A nanobody against the helical surface of an HPt domain

The binder covered a stretch of helical surface on an HPt domain-containing protein from Desulfovibrionales, where nonpolar side chains lie among acidic and basic ones. All structures and outcomes here were computed by a structural model, and none was verified by measurement.

The target sequence was MTDPADTRPPINEAWLTRMRSTKPEFLAKLFEVFLEDEPRRITALGDAVCRADLEMVRYLAHSIKGAAATLGMERLCDASRELEHAAKDGQAEALAVQYTQVLGEMEAVFEVMRG

The starting binder, a 124-residue nanobody, was QVQLVESVGGLVQPGDSLRLSCAASGPFSVPFPAAWFRQVPGKEREFVSHISVRGRTNYADSVEGRFTISRDSAKRTVYLQMNTLAPEDTAAYYCAAVYFPVGPEVRESEVNSWGQGTLVTVSS

Modelled complex:
């Protein structure tokens, strides 16, 4: 969202296409776990942002970043890294903006998973 | 925690319009995807409308075409424009923060924060 010229899909298309064709049941399980776990994590992250709890923001953003990296979610991974860095650097005024980017990228990923 | 404050509702006549607003506040203003629910006395609270963080909207069948959910440019205030009101629209209306609904209609279990509710009465 902060870079409207970013044309990468929410999930790496080559990876996704290969998984759908070769391991569809495994992919469905990965999506099921992600859809189950990540809403809780991003909700806790939002609460931590509201409290300006920098340690918790850093921890949760790091966790989302790791999950995103594993599943080829480059945009979500980048957004999560930016939030993690803002929290590490004590940039409390940037937390809400960066959290909004993470939330929007997570929504974009969920739209692909549901589609 | 995100705190949600609805505008004052009202008493209106059938066919009238009314616009509700919901403002989010807290130590850091966090943009939120939002929903409206309503509760007719004696009934369960029901979904009315949802707007996602990216701006996608969904409506209950009973209000589609008559109600419009929207967000201001700062993304801190969400509105519900209610047109062509009828007595069956009489209810307490609740604003809600909802990050990730599973389906097109938001379930109460998915709500992260609730407003206090505001009464809209459509008289006969």
């Amino acid at each position: 969202m902060t870079d409207p010229a970013d044309t990468r899909p929410p999930i790496n298309e080559a990876w996704l296409t290969r998984m759908r064709s070769t391991k569809p049941e495994f992919l469905a399980k990965l999506f099921e776990v992600f859809l189950e776990d990540e809403p809780r994590r991003i909700t806790a992250l939002g609460d931590a942002v509201c409290r300006a709890d920098l340690e918790m923001v850093r921890y949760l953003a790091h966790s989302i970043k790791g999950a995103a990296a594993t599943l080829g979610m480059e945009r979500l991974c980048d957004a999560s890294r930016e939030l993690e860095h803002a929290a590490k650097d004590g940039q409390a005024e940037a937390l809400a903006v960066q959290y909004t980017q993470v939330l929007g990228e997570m929504e974009a990923v969920f739209e692909v998973m549901r589609g | 925690q995100v705190q949600l404050v609805e505008s004052v509702g009202g008493l209106v006549q059938p066919g009238d319009s009314l616009r509700l607003s919901c403002a989010a506040s807290g130590p850091f203003s966090v943009p939120f995807p939002a929903a409206w629910f309503r509760q007719v006395p004696g009934k369960e609270r029901e979904f009315v409308s949802h707007i996602s963080v990216r701006g996608r909207t969904n409506y209950a069948d009973s209000v589609e075409g008559r109600f419009t959910i929207s967000r201001d440019s700062a993304k801190r205030t969400v509105y519900l424009q209610m047109n062509t009101l009828a007595p069956e629209d009489t209810a307490a209306y609740y604003c809600a923060a909802v990050y990730f609904p599973v389906g097109p209609e938001v379930r109460e279990s998915e709500v992260n924060s609730w407003g206090q509710g505001t009464l809209v009465t459509v008289s006969s």

Numbering runs sequentially along each chain and follows no antibody scheme. Each step made one or two swaps in the template, meaning the best design up to that point, and was compared with it.

In the first step, the binder was changed by R54->Q/F100->H. R54, in CDR2, had lain against target G104 and E107, near the like charge of target R75. F100, in CDR3, had nestled among target P39, I42, L103, M106, E107 and F110. What followed for predicted binding was a large impairment. The model could no longer place the binder reliably. Polar histidine may have suited that mostly greasy pocket poorly, though either swap could have been responsible.

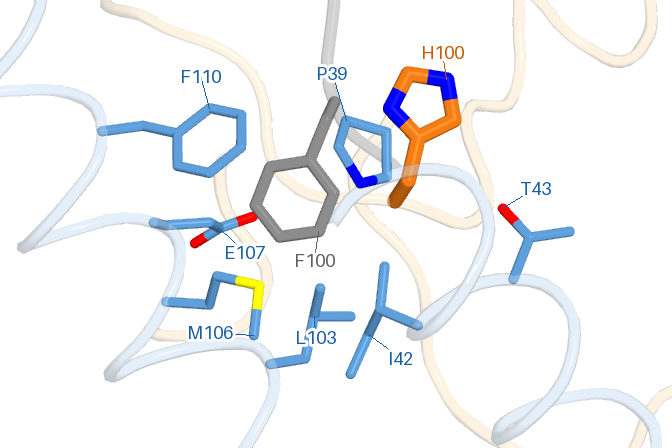
F100->H is shown with the old side chain in gray, the new one in orange, and target residues including I42, L103 and F110 in blue. These views use one predicted model apiece and draw its polar contacts as dashes; the text goes by what most predictions agree on, which may be fewer bonds.

Modeled next was F28->W, at a CDR1 residue that had touched target C50, A52 and A92. It appeared to enhance binding and became the template. Tryptophan kept C50 and otherwise rested on target A96 and Y99, while binder V30 reached target V97 and T100. The broader ring may have settled the loop better on this largely nonpolar patch.

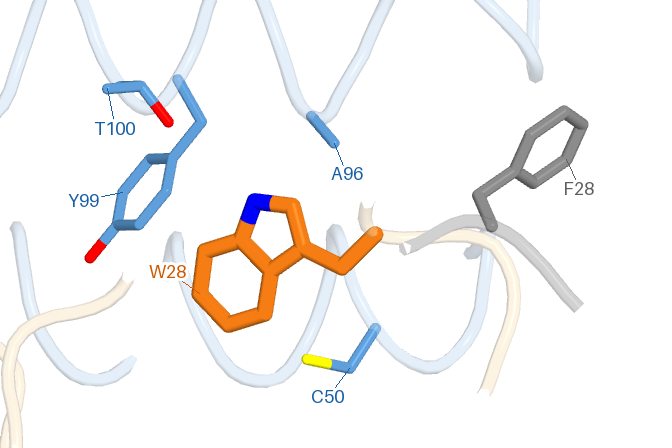
F28->W is shown beside target C50, A96, Y99 and T100, with the old binder laid onto the new pose.

In CDR3, V102 touched target P39 and hydrogen-bonded through its backbone to target R114, while N112 hydrogen-bonded to target D47. If the binder took on V102->R/N112->D, its predicted engagement would be greatly impaired. R102 only grazed R114, and D112 held no lasting contact. Each swap brought a charge toward a like charge, so repulsion could have contributed at either site.

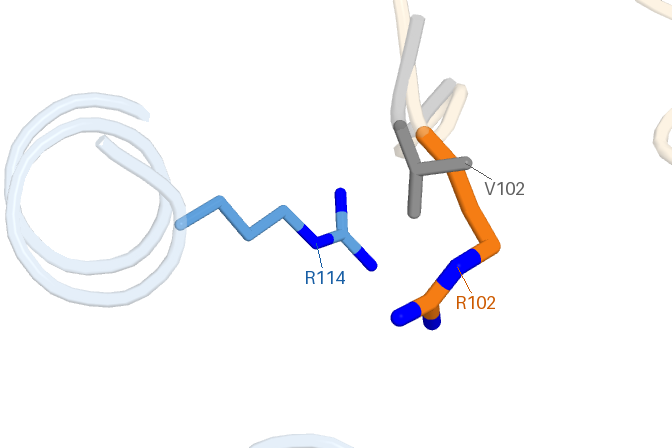
V102->R is shown near target R114, with the old binder overlaid on the new pose.

The next change was S52->R/V102->A, replacing a CDR2 serine that hydrogen-bonded to target E107 and the valine beside target P39 and R114. The predicted result was weaker binding. R52 leaned on E107 without forming a salt bridge, and A102 hardly reached R114, although the backbone of binder F100 and P101 bonded to it. Losing serine's short polar link or valine's packing may have mattered.

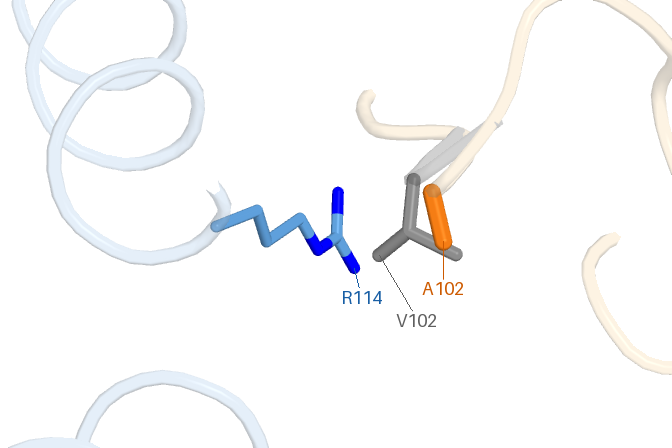
V102->A is shown near target R114, with the old binder overlaid on the new pose.

The following step modeled W28->I/Y99->I. Binder W28 had rested on target C50, A96 and Y99, and the binder's own Y99, in CDR3, on target T43 and G46. The pair appeared to impair binding severely, and no dependable pose emerged. Isoleucine branches close to the backbone and may have been a poor substitute for a flat ring at either position.

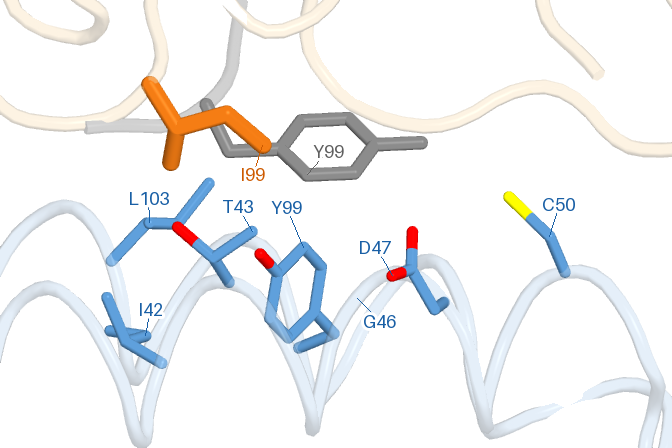
Binder Y99->I is shown among target T43, G46, C50, Y99 and L103.

Binder Y99->F removed only the hydroxyl from that same tyrosine over target T43 and G46. With this swap, engagement would likely be enhanced, and it was carried forward. F99 lay against target G46, C50, Y99 and L103, and binder F100 regained a contact with L103. Without a hydroxyl to satisfy, the ring could presumably sit more snugly on nonpolar surface.

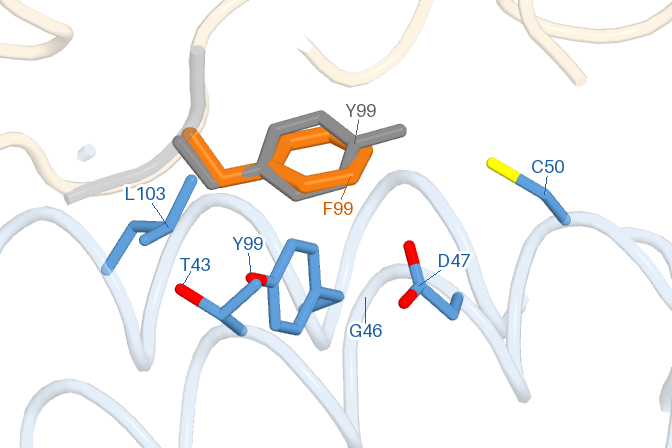
Binder Y99->F is shown among target T43, G46, C50, Y99 and L103.

The binder was then changed by N112->R, at the asparagine hydrogen-bonded to target D47. What followed was a steep fall in predicted binding. Arginine did form a salt bridge with D47, but the pose shifted, and binder W28 left target A96 and Y99. The contacts did not clearly explain the loss; an attractive charge pair was evidently not enough.

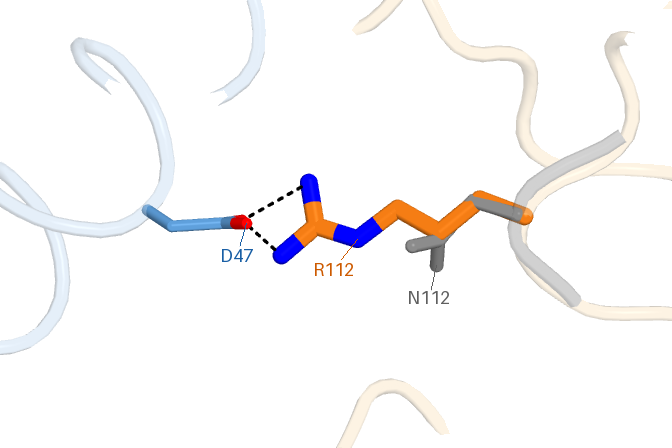
N112->R is shown beside target D47, with the old binder overlaid on the new pose.

Next came W28->A, which cut away the ring then lying on target V49, C50, A96 and Y99. In the model, it appeared to impair binding greatly. Alanine made no lasting contact, the binder shifted, and its F99 lost target G46. A methyl group was perhaps too small to keep CDR1 and its neighbors in position.

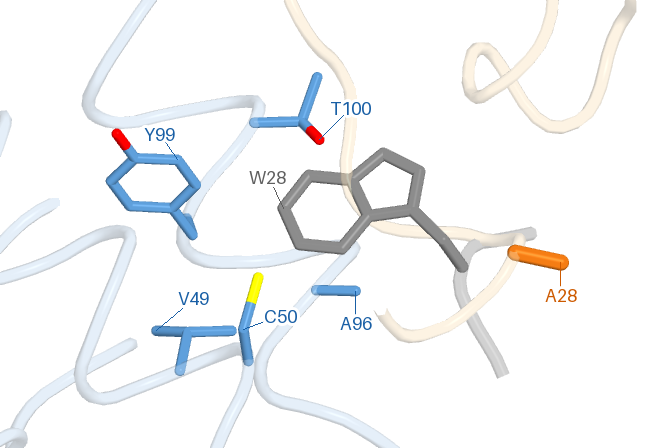
W28->A is shown near target V49, C50, A96 and Y99.

F100->Y added a hydroxyl to the ring enclosed by target P39, I42, L103, M106, E107 and F110. If the binder took on this swap, its engagement would likely be severely impaired. No trustworthy pose was found. The pocket probably lacked room or a bonding partner for the hydroxyl, and with only one swap made, the loss could be traced to this position.

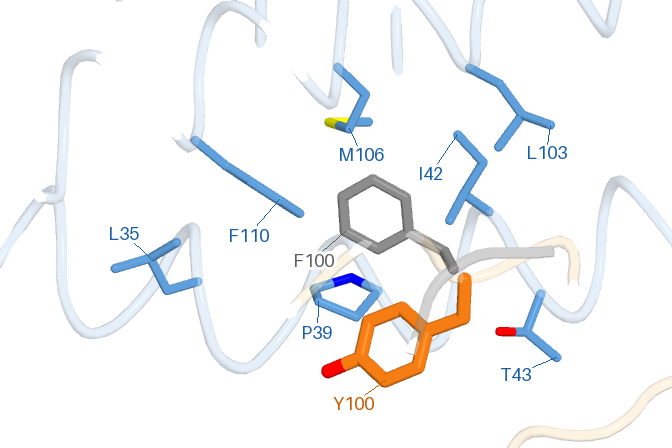
F100->Y is shown among target L35, P39, I42, L103, M106 and F110.

The next change was R54->N/F99->L. R54 had contacted target G104 and E107, and F99 had covered target G46, C50, Y99 and L103. The predicted consequence was a large impairment. N54 kept a backbone hydrogen bond to E107 and added a bond to the backbone of G104, but L99 retained only L103, and binder N112 lost target D47. Reduced coverage at position 99 was a plausible cause, though it was not tested separately.

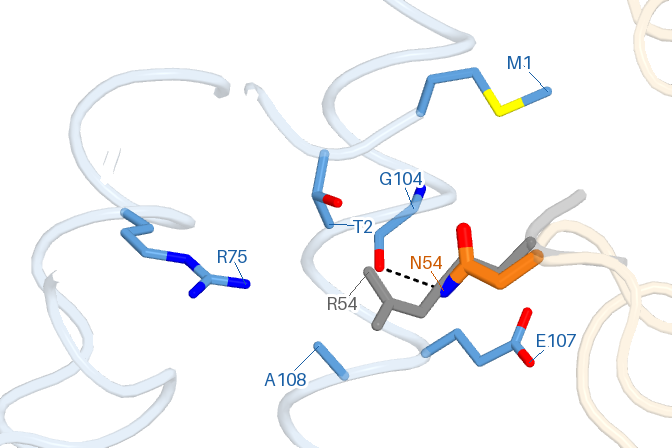
R54->N is shown near target R75, G104, E107 and A108.

What was modeled in the next step was F100->G, removing the whole side chain from the pocket around target I42, L103, M106 and F110. It appeared to weaken binding sharply. Glycine only brushed target I42, T43 and L103, and binder R54 lost its hold on target E107. Emptying the pocket seemed to loosen CDR2 as well.

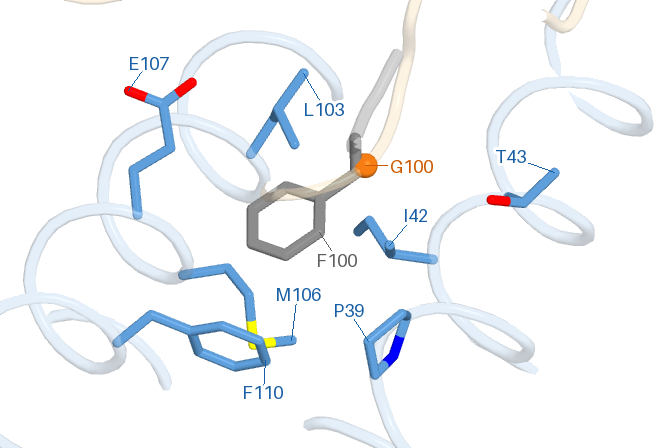
F100->G is shown among target P39, I42, T43, L103, M106 and F110.

W28->L put a medium-sized nonpolar side chain in place of the ring on target V49, C50, A96 and Y99. Engagement would likely be preserved at about the same level, and the template kept tryptophan. Leucine had no stable target contact, though binder P27 picked up C50. Since alanine had fared so poorly, bulk here may have mattered more than tryptophan's particular contacts.

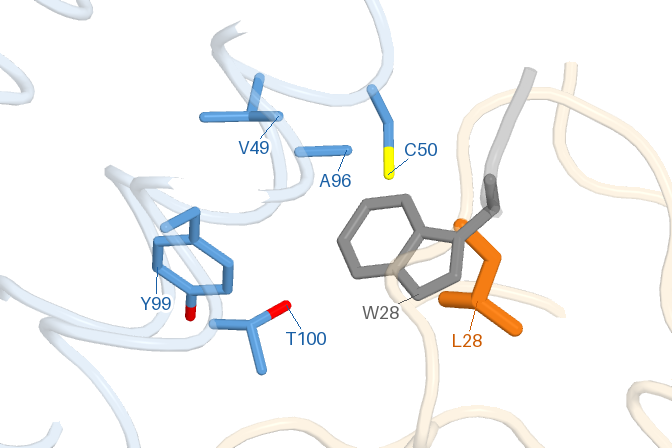
W28->L is shown near target V49, C50, A96 and Y99.

The binder was next changed by F32->P/N112->R. F32, in CDR1, had no regular contact with the target, and N112 hydrogen-bonded to target D47. What followed for predicted binding was enhancement, and both swaps entered the template. R112 formed its salt bridge with D47, binder F99 gained target T43 and D47, and P32 stayed clear of the target. N112->R alone had done badly on the same template, so proline made the difference in this pairing, perhaps by restricting the shape of CDR1.

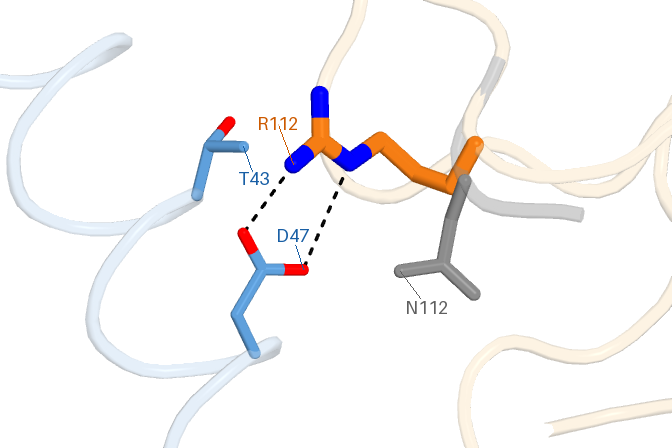
N112->R is shown beside target T43 and D47.

Modeled after that was F100->L, again at the ring touching target P39, I42, L103, M106, E107 and F110. It appeared to impair binding, though less drastically than tyrosine or glycine had on the earlier template. Leucine kept the latter four partners but lost P39 and I42. It probably had suitable chemistry but too little reach to span the pocket.

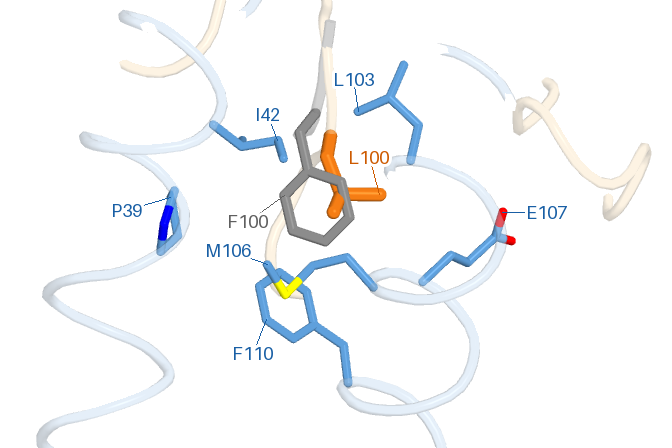
F100->L is shown among target P39, I42, L103, M106 and F110.

R54 now lay on target G104, E107 and A108, still near target R75, while E105 in CDR3 had no persistent target contact. If the binder took on R54->L/E105->V, its engagement would likely be enhanced, and this pair was carried forward. L54 kept the packing and the backbone hydrogen bond to E107, and V105 stayed off the target. Removing a positive charge near R75 while keeping nonpolar bulk may have helped, but the two swaps could not be credited separately.

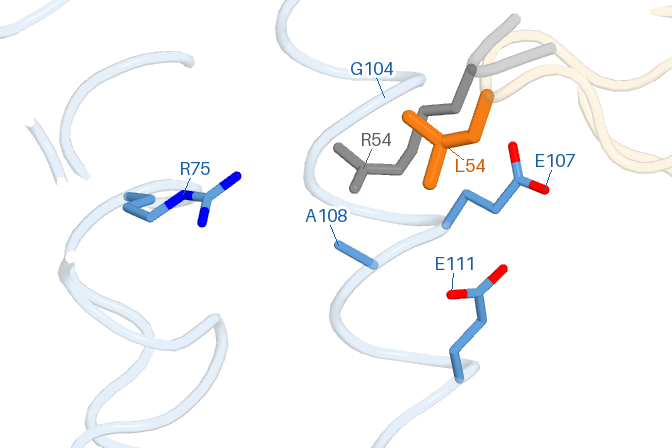
R54->L is shown near target R75, G104, E107 and A108.

Another step changed the binder by P31->V/R56->I. P31, in CDR1, had no consistent target contact by then, whereas R56, in CDR2, formed a salt bridge with target E111. The prediction was a large impairment. I56 scarcely met target E107 and E111, and V31 made no lasting contact. The lost salt bridge was the visible suspect, although replacing proline might also have relaxed CDR1.

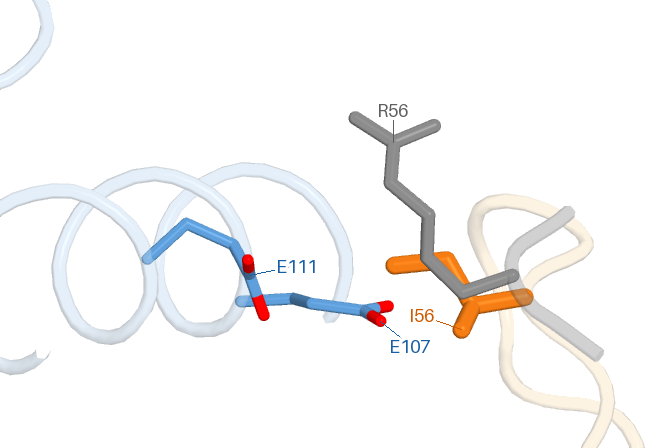
R56->I is shown near target E107 and E111.

Also modeled was S29->I/V30->Y in CDR1, where S29 had no settled target contact and V30 just skimmed target C50. The pair appeared to impair binding greatly and was not kept. Y30 rested on target A96, and I29 found no steady partner. These contacts did not account for the loss, though two larger side chains may have distorted the loop.

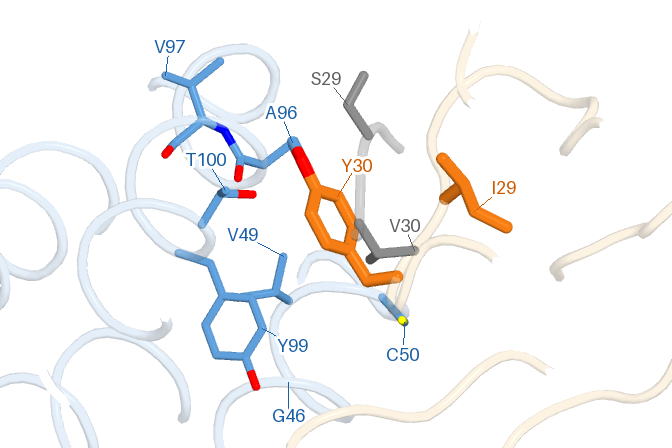
S29->I/V30->Y is shown near target C50, A96, V97 and Y99.

The best design overall was therefore the template carrying F28->W/F32->P/R54->L/Y99->F/E105->V/N112->R. It was predicted to bind far better than the starting nanobody, with a confidently modeled interface.

Its sequence was QVQLVESVGGLVQPGDSLRLSCAASGPWSVPPPAAWFRQVPGKEREFVSHISVLGRTNYADSVEGRFTISRDSAKRTVYLQMNTLAPEDTAAYYCAAVFFPVGPVVRESEVRSWGQGTLVTVSS

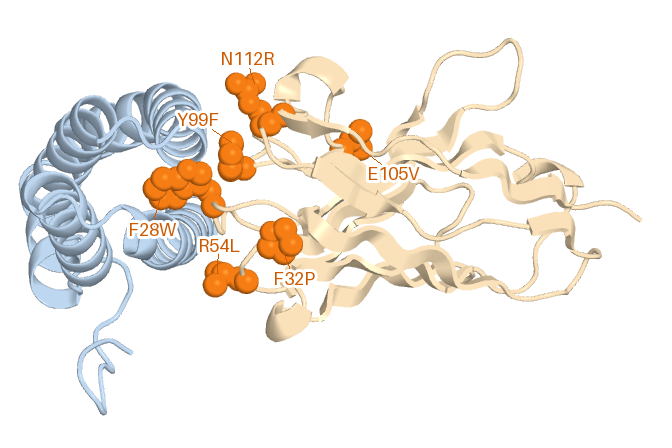
The whole final complex is shown with the target in pale blue, the binder in pale orange, and side chains that differ from the start as orange spheres.

On this target, the predictions favored two CDR3 phenylalanines at the center of the interface. Binder F100 filled the pocket lined by target P39, I42, L103, M106 and F110, where both a smaller side chain and an added hydroxyl were unfavorable. Binder F99 spread over target T43, G46, D47, C50 and Y99, and did better than tyrosine. Binder position 28, beside target C50, favored tryptophan and tolerated leucine, but not alanine.

Around that center, the favored design joined binder S52 to target E107 by a hydrogen bond and binder R56 to target E111 by a salt bridge. Its nonpolar V53 and L54 covered the stretch around target L103, G104 and A108, and its V102 backbone bonded to target R114. Binder R112 against target D47 was favored only together with binder P32, so residues that never touched the target could still matter. The predictions argued against polar groups in the central pocket and, more tentatively because those swaps came in pairs, against like charges facing target D47 or R114, the loss of binder R56, and added bulk at binder positions 29 and 30.